Changing an antibody Fv against an Hpt domain protein

Target, an Hpt domain protein from Gammaproteobacteria: MSHIDTQLLQQYIDMLGLAGIEESVRAFHNVIPDYMEALETNLLAKDSGGFRKQAHKIKGACRSIGFKRLATEMEYFEKAPWSWPEVTQKVASWDSKYQEDRALLDTWLQQAGNG

Starting Fv: VH: QVQLQQSGPGLVKPSGTLSLTCAVSGASDSIMIFDSWVRQSPGRGLEWIGGILDFFFTLYSPSLKSRVTMSVDQPKNQFSLHLTSVTAADTAVYYCARQEGTGEYWGQGTLVTVSS VL: DIQLTQSPSSLSVSVGDRVTITCRASQAISKYLAWYQQKPGKAPKLLLYALDKLASGVPSRFSGSGSGTDFTLTISSLQPEDFATYYCQHQDGGSFFGGGTKVEIK

Predicted complex (target, then binder):
Amino acid sequence: MSHIDTQLLQQYIDMLGLAGIEESVRAFHNVIPDYMEALETNLLAKDSGGFRKQAHKIKGACRSIGFKRLATEMEYFEKAPWSWPEVTQKVASWDSKYQEDRALLDTWLQQAGNG
Amino acid sequence: QVQLQQSGPGLVKPSGTLSLTCAVSGASDSIMIFDSWVRQSPGRGLEWIGGILDFFFTLYSPSLKSRVTMSVDQPKNQFSLHLTSVTAADTAVYYCARQEGTGEYWGQGTLVTVSS
Amino acid sequence: DIQLTQSPSSLSVSVGDRVTITCRASQAISKYLAWYQQKPGKAPKLLLYALDKLASGVPSRFSGSGSGTDFTLTISSLQPEDFATYYCQHQDGGSFFGGGTKVEIK
């Protein structure tokens, strides 16, 4: 399974320029901690509706910068018939997946800038 | 199939706020969506105002950044432009546009006149 | 601040002519340059993006080239539907349009 949607990113770069996409990626990294905190707040409150709405928001942000694996997991949180123990465990492991995929994206963007 | 319909007042007083909405119909399954605003006037030609990537990341024209905001109402499939502190120099035809995958679609245009 | 200067501002041509329109930037810019076609009373239509990539449904008689400060749109054999105004646009974080080039029937 591809973690990063590089075809999508290249299409965005072709349409919007590399600088525009780099700015969007920086904005994502700046806001994602707050978005995940809001998701965790809904999880702790056992608010299924709020959790699913926040997952929808995070899914959109992930898709817009090519975080394909992370977006797929957020879609699962948004739409699937999960249980609270299950999603608690998945949310706890989110940061390690995010750091891995961030490193892949950063490497790919550096090469796009040099090509 | 994708169609953009603009709405909003065509007359705005100086120092007021210009507000326009673009409603999108003929929805697509595309995940690449860039929603944007462009204006055109005889004195300034075509001018990009800004855009929103996938309903999340905004990019604004540097010359308008201090006066412009954009927003999205995803349930209604609508996006909006707000331009504050308008003057006669802001009189133009305003267009909304959406890129979905390889397609690009434009609204019909709205003449907005800034006048007392 | 980047300024894009198009030349000529207008030209009179015949069907079948090769048409060349120039877009000059005030400083060196990236390859993320687009070309638009606009007919009176209508919204602009994207022709080319990322220098030389054709937008969907655009005929291959349209081509783009250039680098640095000098960019060119070429129509290899003008057709009746190609009489319009053409604009260049650079988008790389910010976005700027040229002043336009009107292509008229001779």

The site was a largely helical surface, taking in the stretch from Leu8 to Val31 and a patch around Ala61, Arg63 and Ser64. Antibody residues are marked HC (heavy chain) or LC (light chain), and unmarked residues belong to the target. Numbering is sequential along each chain. All structures and binding changes were computed, not measured at the bench.

Trial 1. HC Asp54→Ser + HC Phe56→Leu + HC Phe57→Ala + LC Asp92→Tyr changed CDR-H2 and CDR-L3. HC Asp54 had hydrogen-bonded to Tyr12, HC Phe56 had touched Ala61, HC Phe57 had covered Ser24, Ala27, Phe28, Ser64 and Ile65, and LC Asp92 had bonded to the backbone of Leu18 and Ala19. For this variant, predicted affinity fell far below that of the starting design, which remained the running best. HC Leu56 added Phe28, but HC Ala57 only grazed Ala27, and the hydrogen bonds of both aspartates were gone. Any of these losses may have contributed.

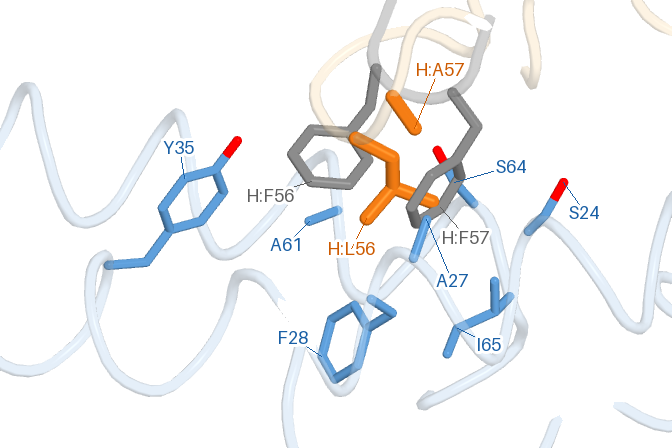
HC Phe56→Leu and HC Phe57→Ala near Ala27, Phe28 and Ala61, with old side chains gray, new ones orange and target residues blue. Only one of the repeated predictions is pictured each time, with dashes for its possible hydrogen bonds; a bond that most other predictions lack is treated as absent in the text.

Trial 2. HC Phe34→Val + HC Leu53→Phe + HC Gly101→Asn + LC Tyr32→Gly came next. HC Phe34 had touched Leu16, HC Leu53 had touched Tyr12, HC Gly101 had no lasting contact, and LC Tyr32 had lain across Ile13, Asp14, Gly17 and Leu18. With these changes, the binder was expected to bind far less tightly. HC Phe53 reached Leu16 and HC Asn101 bonded to Gln11, but HC Val34 lost contact and LC Gly32 merely brushed Asp14. The missing aromatic surface probably outweighed the gains.

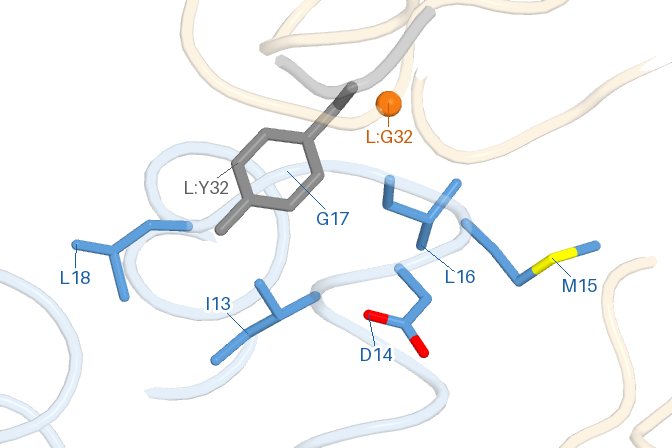
LC Tyr32→Gly beside Ile13, Asp14, Gly17 and Leu18.

Trial 3. HC Ile31→Asp replaced a CDR-H1 side chain that had rested against Arg63. Predicted affinity following this change turned out higher, and the variant became the running best. HC Asp31 only skimmed Leu8 and Tyr12, and HC Asp54 lost its bond to Tyr12, so the contacts did not explain the gain.

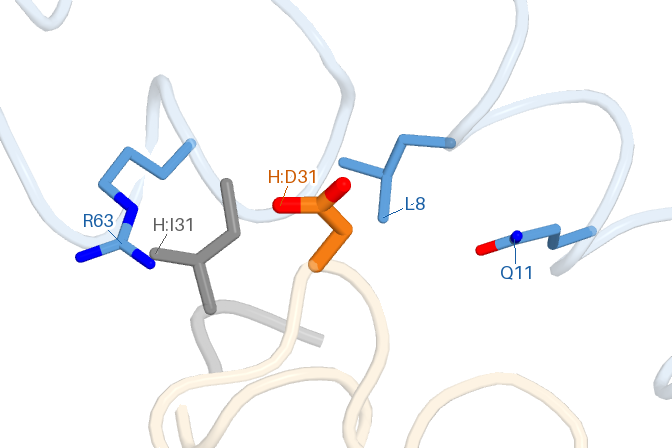
HC Ile31→Asp with Leu8, Gln11 and Arg63.

Trial 4. HC Met32→Pro + HC Phe55→Asp + HC Gln99→Val + LC Gln91→Tyr spanned four loops. HC Met32 had touched Gln11, Tyr12 and Met15, HC Phe55 nothing consistently, HC Gln99 Met15, and LC Gln91 Leu16. Introducing these changes raised the modelled affinity, and all were carried forward in the new running best. HC Pro32 nestled against Leu8, Tyr12 and Ser64, with a backbone hydrogen bond to Tyr12, while HC Asp55 lightly touched Tyr35 and Lys57. HC Val99 and LC Tyr91 both met Met15 and Leu16, and the tyrosine also bonded to the Asp14 backbone. Better coverage of nonpolar side chains may have helped, though no single change could be credited.

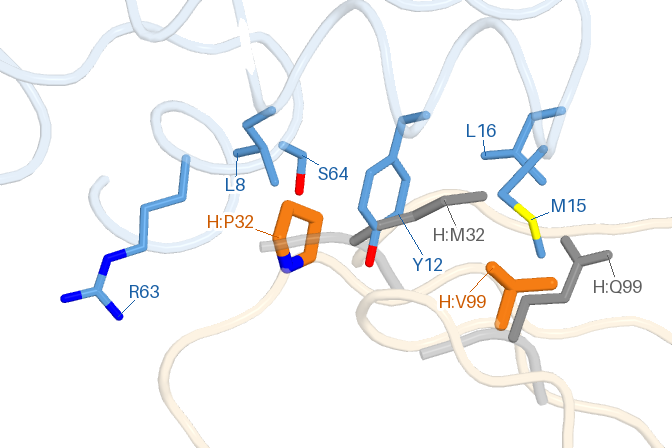
HC Met32→Pro and HC Gln99→Val near Tyr12, Met15, Leu16 and Ser64, with the old binder laid onto the new pose.

Trial 5. LC Tyr49→Glu altered a framework residue lying against Asp14 and Met15. Following this change, the binder was predicted to hold the target less tightly than the running best. LC Glu49 kept both contacts but brought a negative charge close to Asp14. Repulsion and the loss of the ring likely outweighed a new salt bridge between LC Lys53 and Asp14.

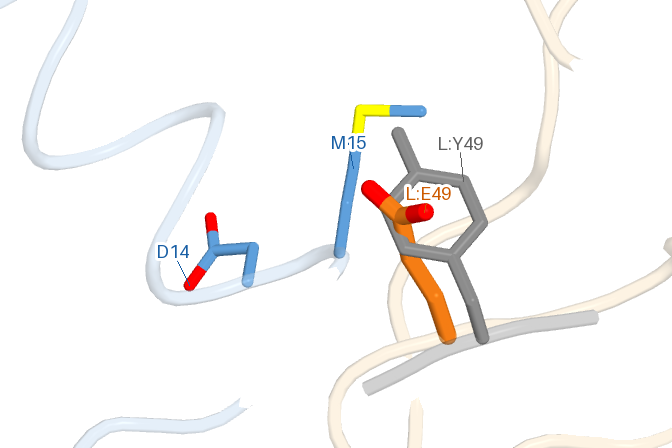
LC Tyr49→Glu beside Asp14 and Met15.

Trial 6. LC Asp92→Asn neutralized the residue that hydrogen-bonded to the backbone of Leu18 and Ala19. For this variant, computed affinity held about steady, and the aspartate was kept. LC Asn92 made the same bonds, suggesting that a short hydrogen-bonding side chain mattered more here than charge.

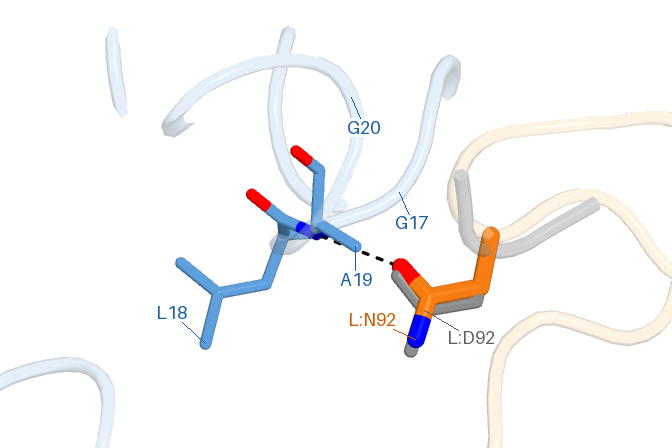
LC Asp92→Asn beside Leu18 and Ala19.

Trial 7. LC Gly93→Met added a side chain where CDR-L3 had just brushed Ala19, Gly20 and Glu23. With it, the binder was expected to bind about as tightly, so the running best stood. LC Met93 made fuller contact with the same residues, but HC Val99 lost Leu16 and HC Phe56 lost Val31. The gains and losses may have cancelled.

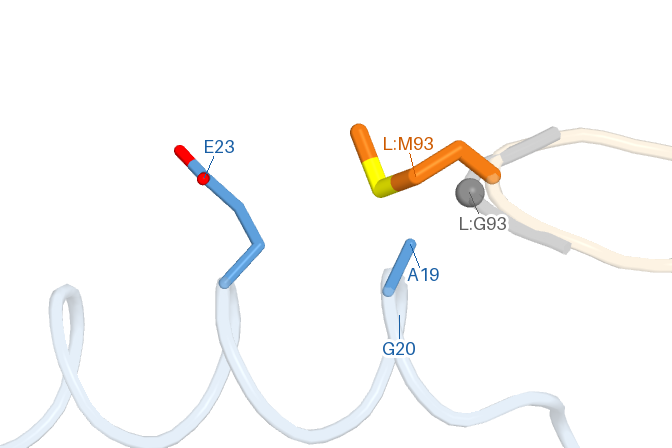
LC Gly93→Met near Ala19, Gly20 and Glu23.

Trial 8. HC Pro32→Lys replaced the ring seated among Leu8, Tyr12 and Ser64. Predicted affinity following this change turned out far lower. HC Lys32 found no stable contact, and HC Asp29 lost a backbone hydrogen bond to Arg63. A long, charged side chain apparently suited this snug spot poorly.

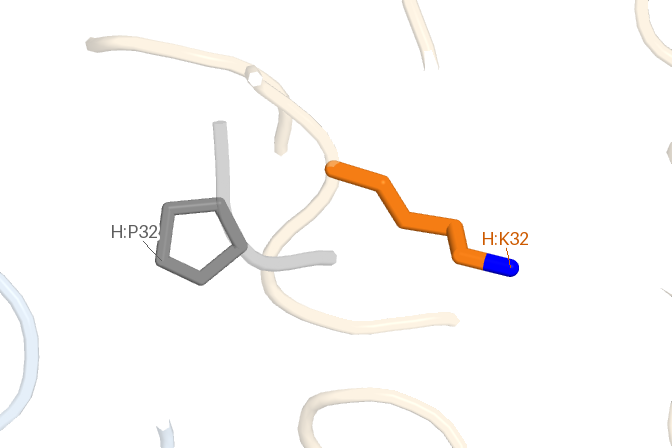
HC Pro32→Lys, with the old binder laid onto the new pose and no target residue close enough to draw.

Trial 9. HC Asp31→Gln + HC Pro32→Ala + HC Phe56→Ile + HC Glu100→Val touched every heavy-chain CDR. Both acidic residues had grazed Tyr12, HC Pro32 had met Leu8, Tyr12 and Ser64, and HC Phe56 had by now spread over Ala27, Phe28, Val31, Ala61 and Ser64. Introducing these changes sharply lowered the modelled affinity. HC Ala32 lost Leu8, HC Ile56 retained only Ala61, and HC Gln31 and HC Val100 made no lasting contact. Reduced nonpolar packing was a plausible cause.

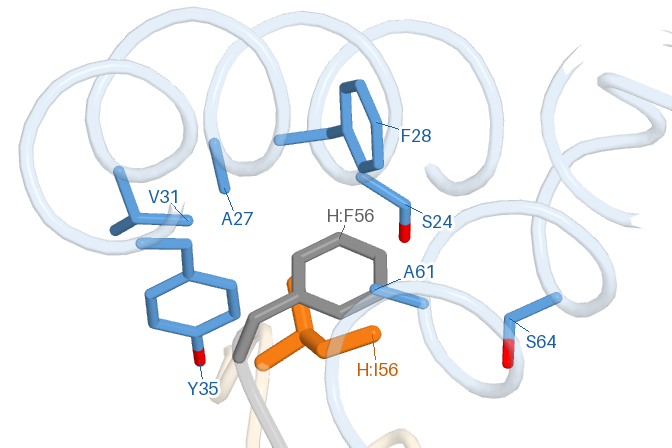
HC Phe56→Ile among Ala27, Phe28, Val31, Ala61 and Ser64.

Trial 10. HC Pro32→Ser put a small polar residue at the contact with Leu8, Tyr12 and Ser64. Following this change, the binder was predicted to bind far less tightly. HC Ser32 hydrogen-bonded to Tyr12 but lost Leu8 and Ser64, and HC Gly101 lost its backbone bonds to Gln11 and Tyr12. A hydroxyl seemed a poor substitute for proline's shape and rigidity.

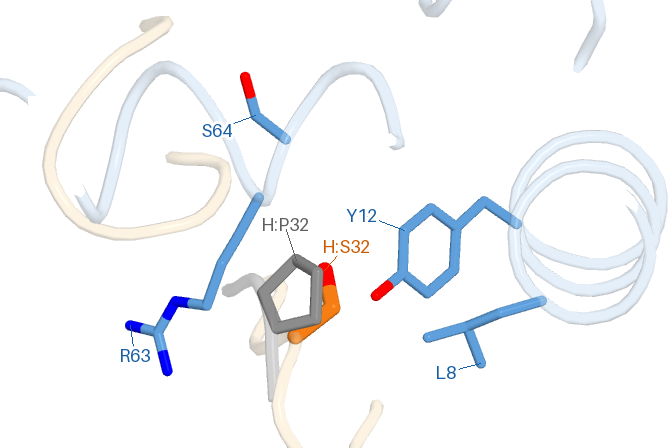
HC Pro32→Ser near Leu8, Tyr12 and Ser64.

Trial 11. HC Asp55→Tyr changed a CDR-H2 residue that had only lightly touched Tyr35 and Lys57. For this variant, computed affinity declined steeply. HC Tyr55 made no persistent contact, while HC Pro32 lost Ser64 and HC Phe56 lost Ala61. The aspartate may have offered attraction to Lys57 or supported the loop's position, which would fit the earlier phenylalanine also finding no partner in the running best of its time.

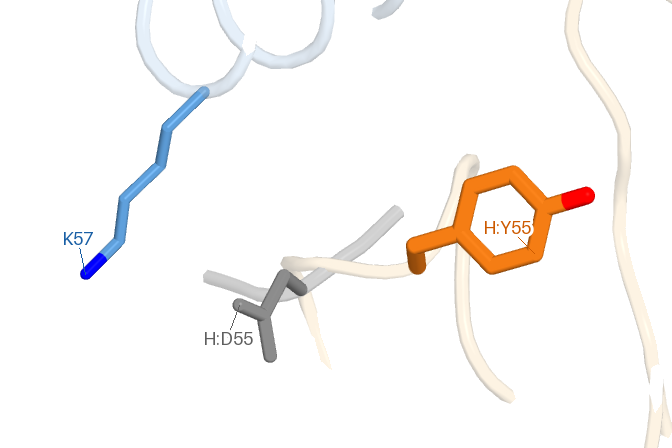
HC Asp55→Tyr near Lys57.

Trial 12. HC Ile33→Ser altered a CDR-H1 residue with no consistent target contact. With this change, the binder was expected to bind about as tightly, and the isoleucine stayed. HC Ser33 only brushed Tyr12, so this side chain probably contributed little to the interface.

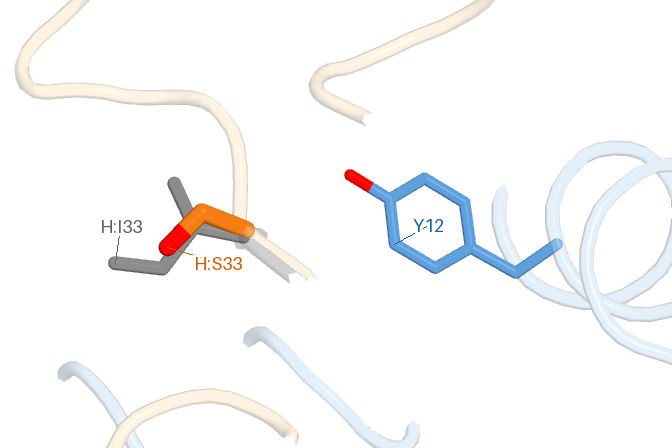
HC Ile33→Ser near Tyr12.

Trial 13. HC Pro32→Val + HC Leu53→Val + HC Gly101→Asn + HC Thr102→Ser were combined. HC Pro32 had met Leu8, Tyr12 and Ser64, HC Leu53 had touched Ser64, HC Gly101 had made backbone bonds to Gln11 and Tyr12, and HC Thr102 had touched Gln11. Predicted affinity following these changes turned out lower. Both valines made only glancing contact, HC Ser102 lost Gln11, and HC Asn101 gained Leu8 but lost the Tyr12 bond. A looser fit around Tyr12 and Ser64 may have been responsible.

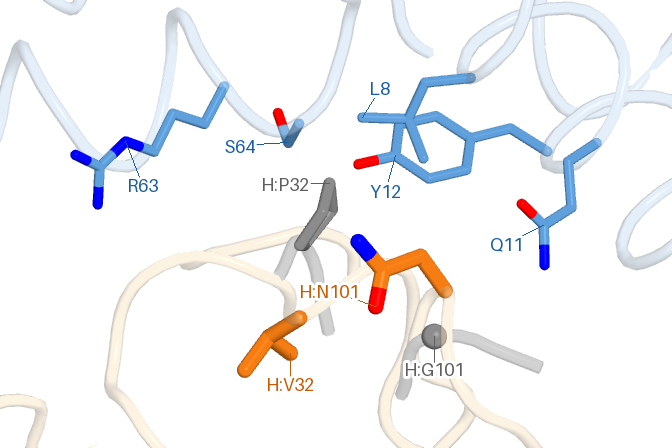
HC Pro32→Val and HC Gly101→Asn near Leu8, Gln11, Tyr12 and Ser64.

Trial 14. HC Pro32→Leu placed a larger nonpolar residue at the contact with Leu8, Tyr12 and Ser64. Introducing it lowered the modelled affinity, though less than lysine or serine had. HC Leu32 kept the backbone bond to Tyr12 and reached Leu16, but gave up Leu8 and Ser64. Nonpolar character apparently replaced only part of what proline offered.

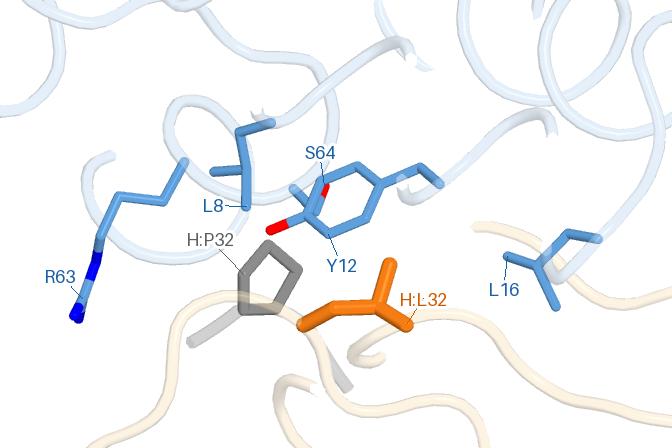
HC Pro32→Leu near Leu8, Tyr12, Leu16 and Ser64.

Trial 15. HC Pro32→Ala + HC Leu53→Ala + HC Thr102→Ser + LC Asp92→Glu shortened the heavy-chain residues touching Leu8, Gln11, Tyr12 and Ser64, and lengthened the one bonded to Leu18 and Ala19. Following these changes, the binder was predicted to bind less tightly than the running best. The smaller side chains merely skimmed the target, and LC Glu92 touched Ala19 without the backbone bonds. Lost packing and lost hydrogen bonds could both have contributed.

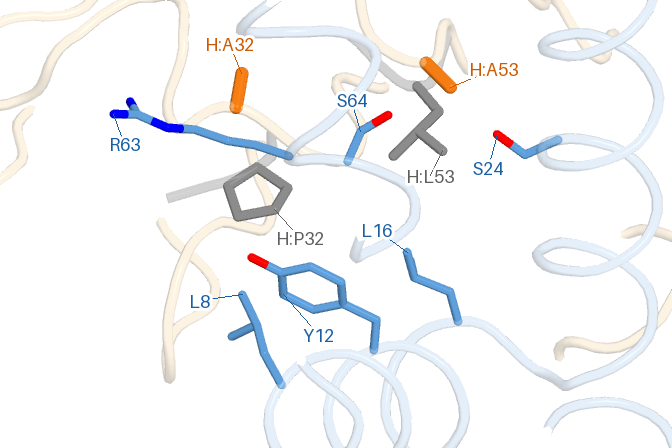
HC Pro32→Ala and HC Leu53→Ala near Tyr12, Ser24 and Ser64.

The overall best was the design from trial 4, carrying HC Ile31→Asp + HC Met32→Pro + HC Phe55→Asp + HC Gln99→Val + LC Gln91→Tyr. Its interface was modelled with confidence, and it was predicted to bind far better than the starting Fv.

Final Fv: VH: QVQLQQSGPGLVKPSGTLSLTCAVSGASDSDPIFDSWVRQSPGRGLEWIGGILDDFFTLYSPSLKSRVTMSVDQPKNQFSLHLTSVTAADTAVYYCARVEGTGEYWGQGTLVTVSS VL: DIQLTQSPSSLSVSVGDRVTITCRASQAISKYLAWYQQKPGKAPKLLLYALDKLASGVPSRFSGSGSGTDFTLTISSLQPEDFATYYCQHYDGGSFFGGGTKVEIK

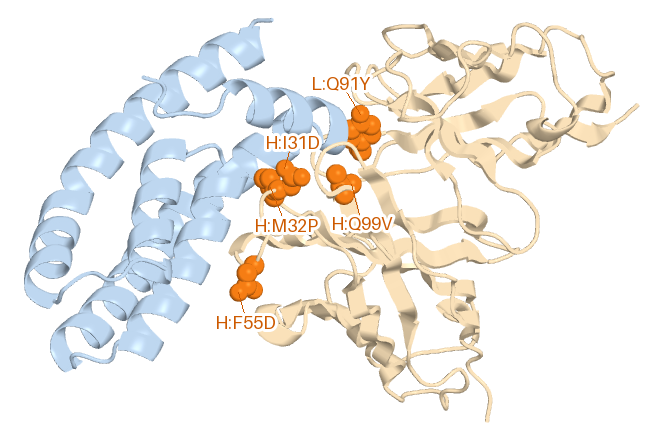
The whole final complex, with the target pale blue, the binder pale orange and the side chains that differ from the start as orange spheres.

For this target, the predictions favored proline at HC position 32, against Leu8, Tyr12 and Ser64, and aspartate at HC positions 31 and 55, despite their faint contacts. They favored a neutral aromatic at LC position 49 beside Asp14, and a short hydrogen-bonding residue, aspartate or asparagine, at LC position 92 for the backbone of Leu18 and Ala19.

On evidence from combined changes only, they also favored nonpolar cover for Met15 and Leu16 from HC Phe34, HC Val99 and LC Tyr91, the rings of HC Phe56 and HC Phe57 around Ala27, and LC Tyr32 across Ile13 to Leu18. The changes to avoid were replacing the proline, especially with a polar or charged residue, putting tyrosine at HC position 55, adding negative charge beside Asp14 and, less certainly, shrinking the aromatic side chains that covered the target.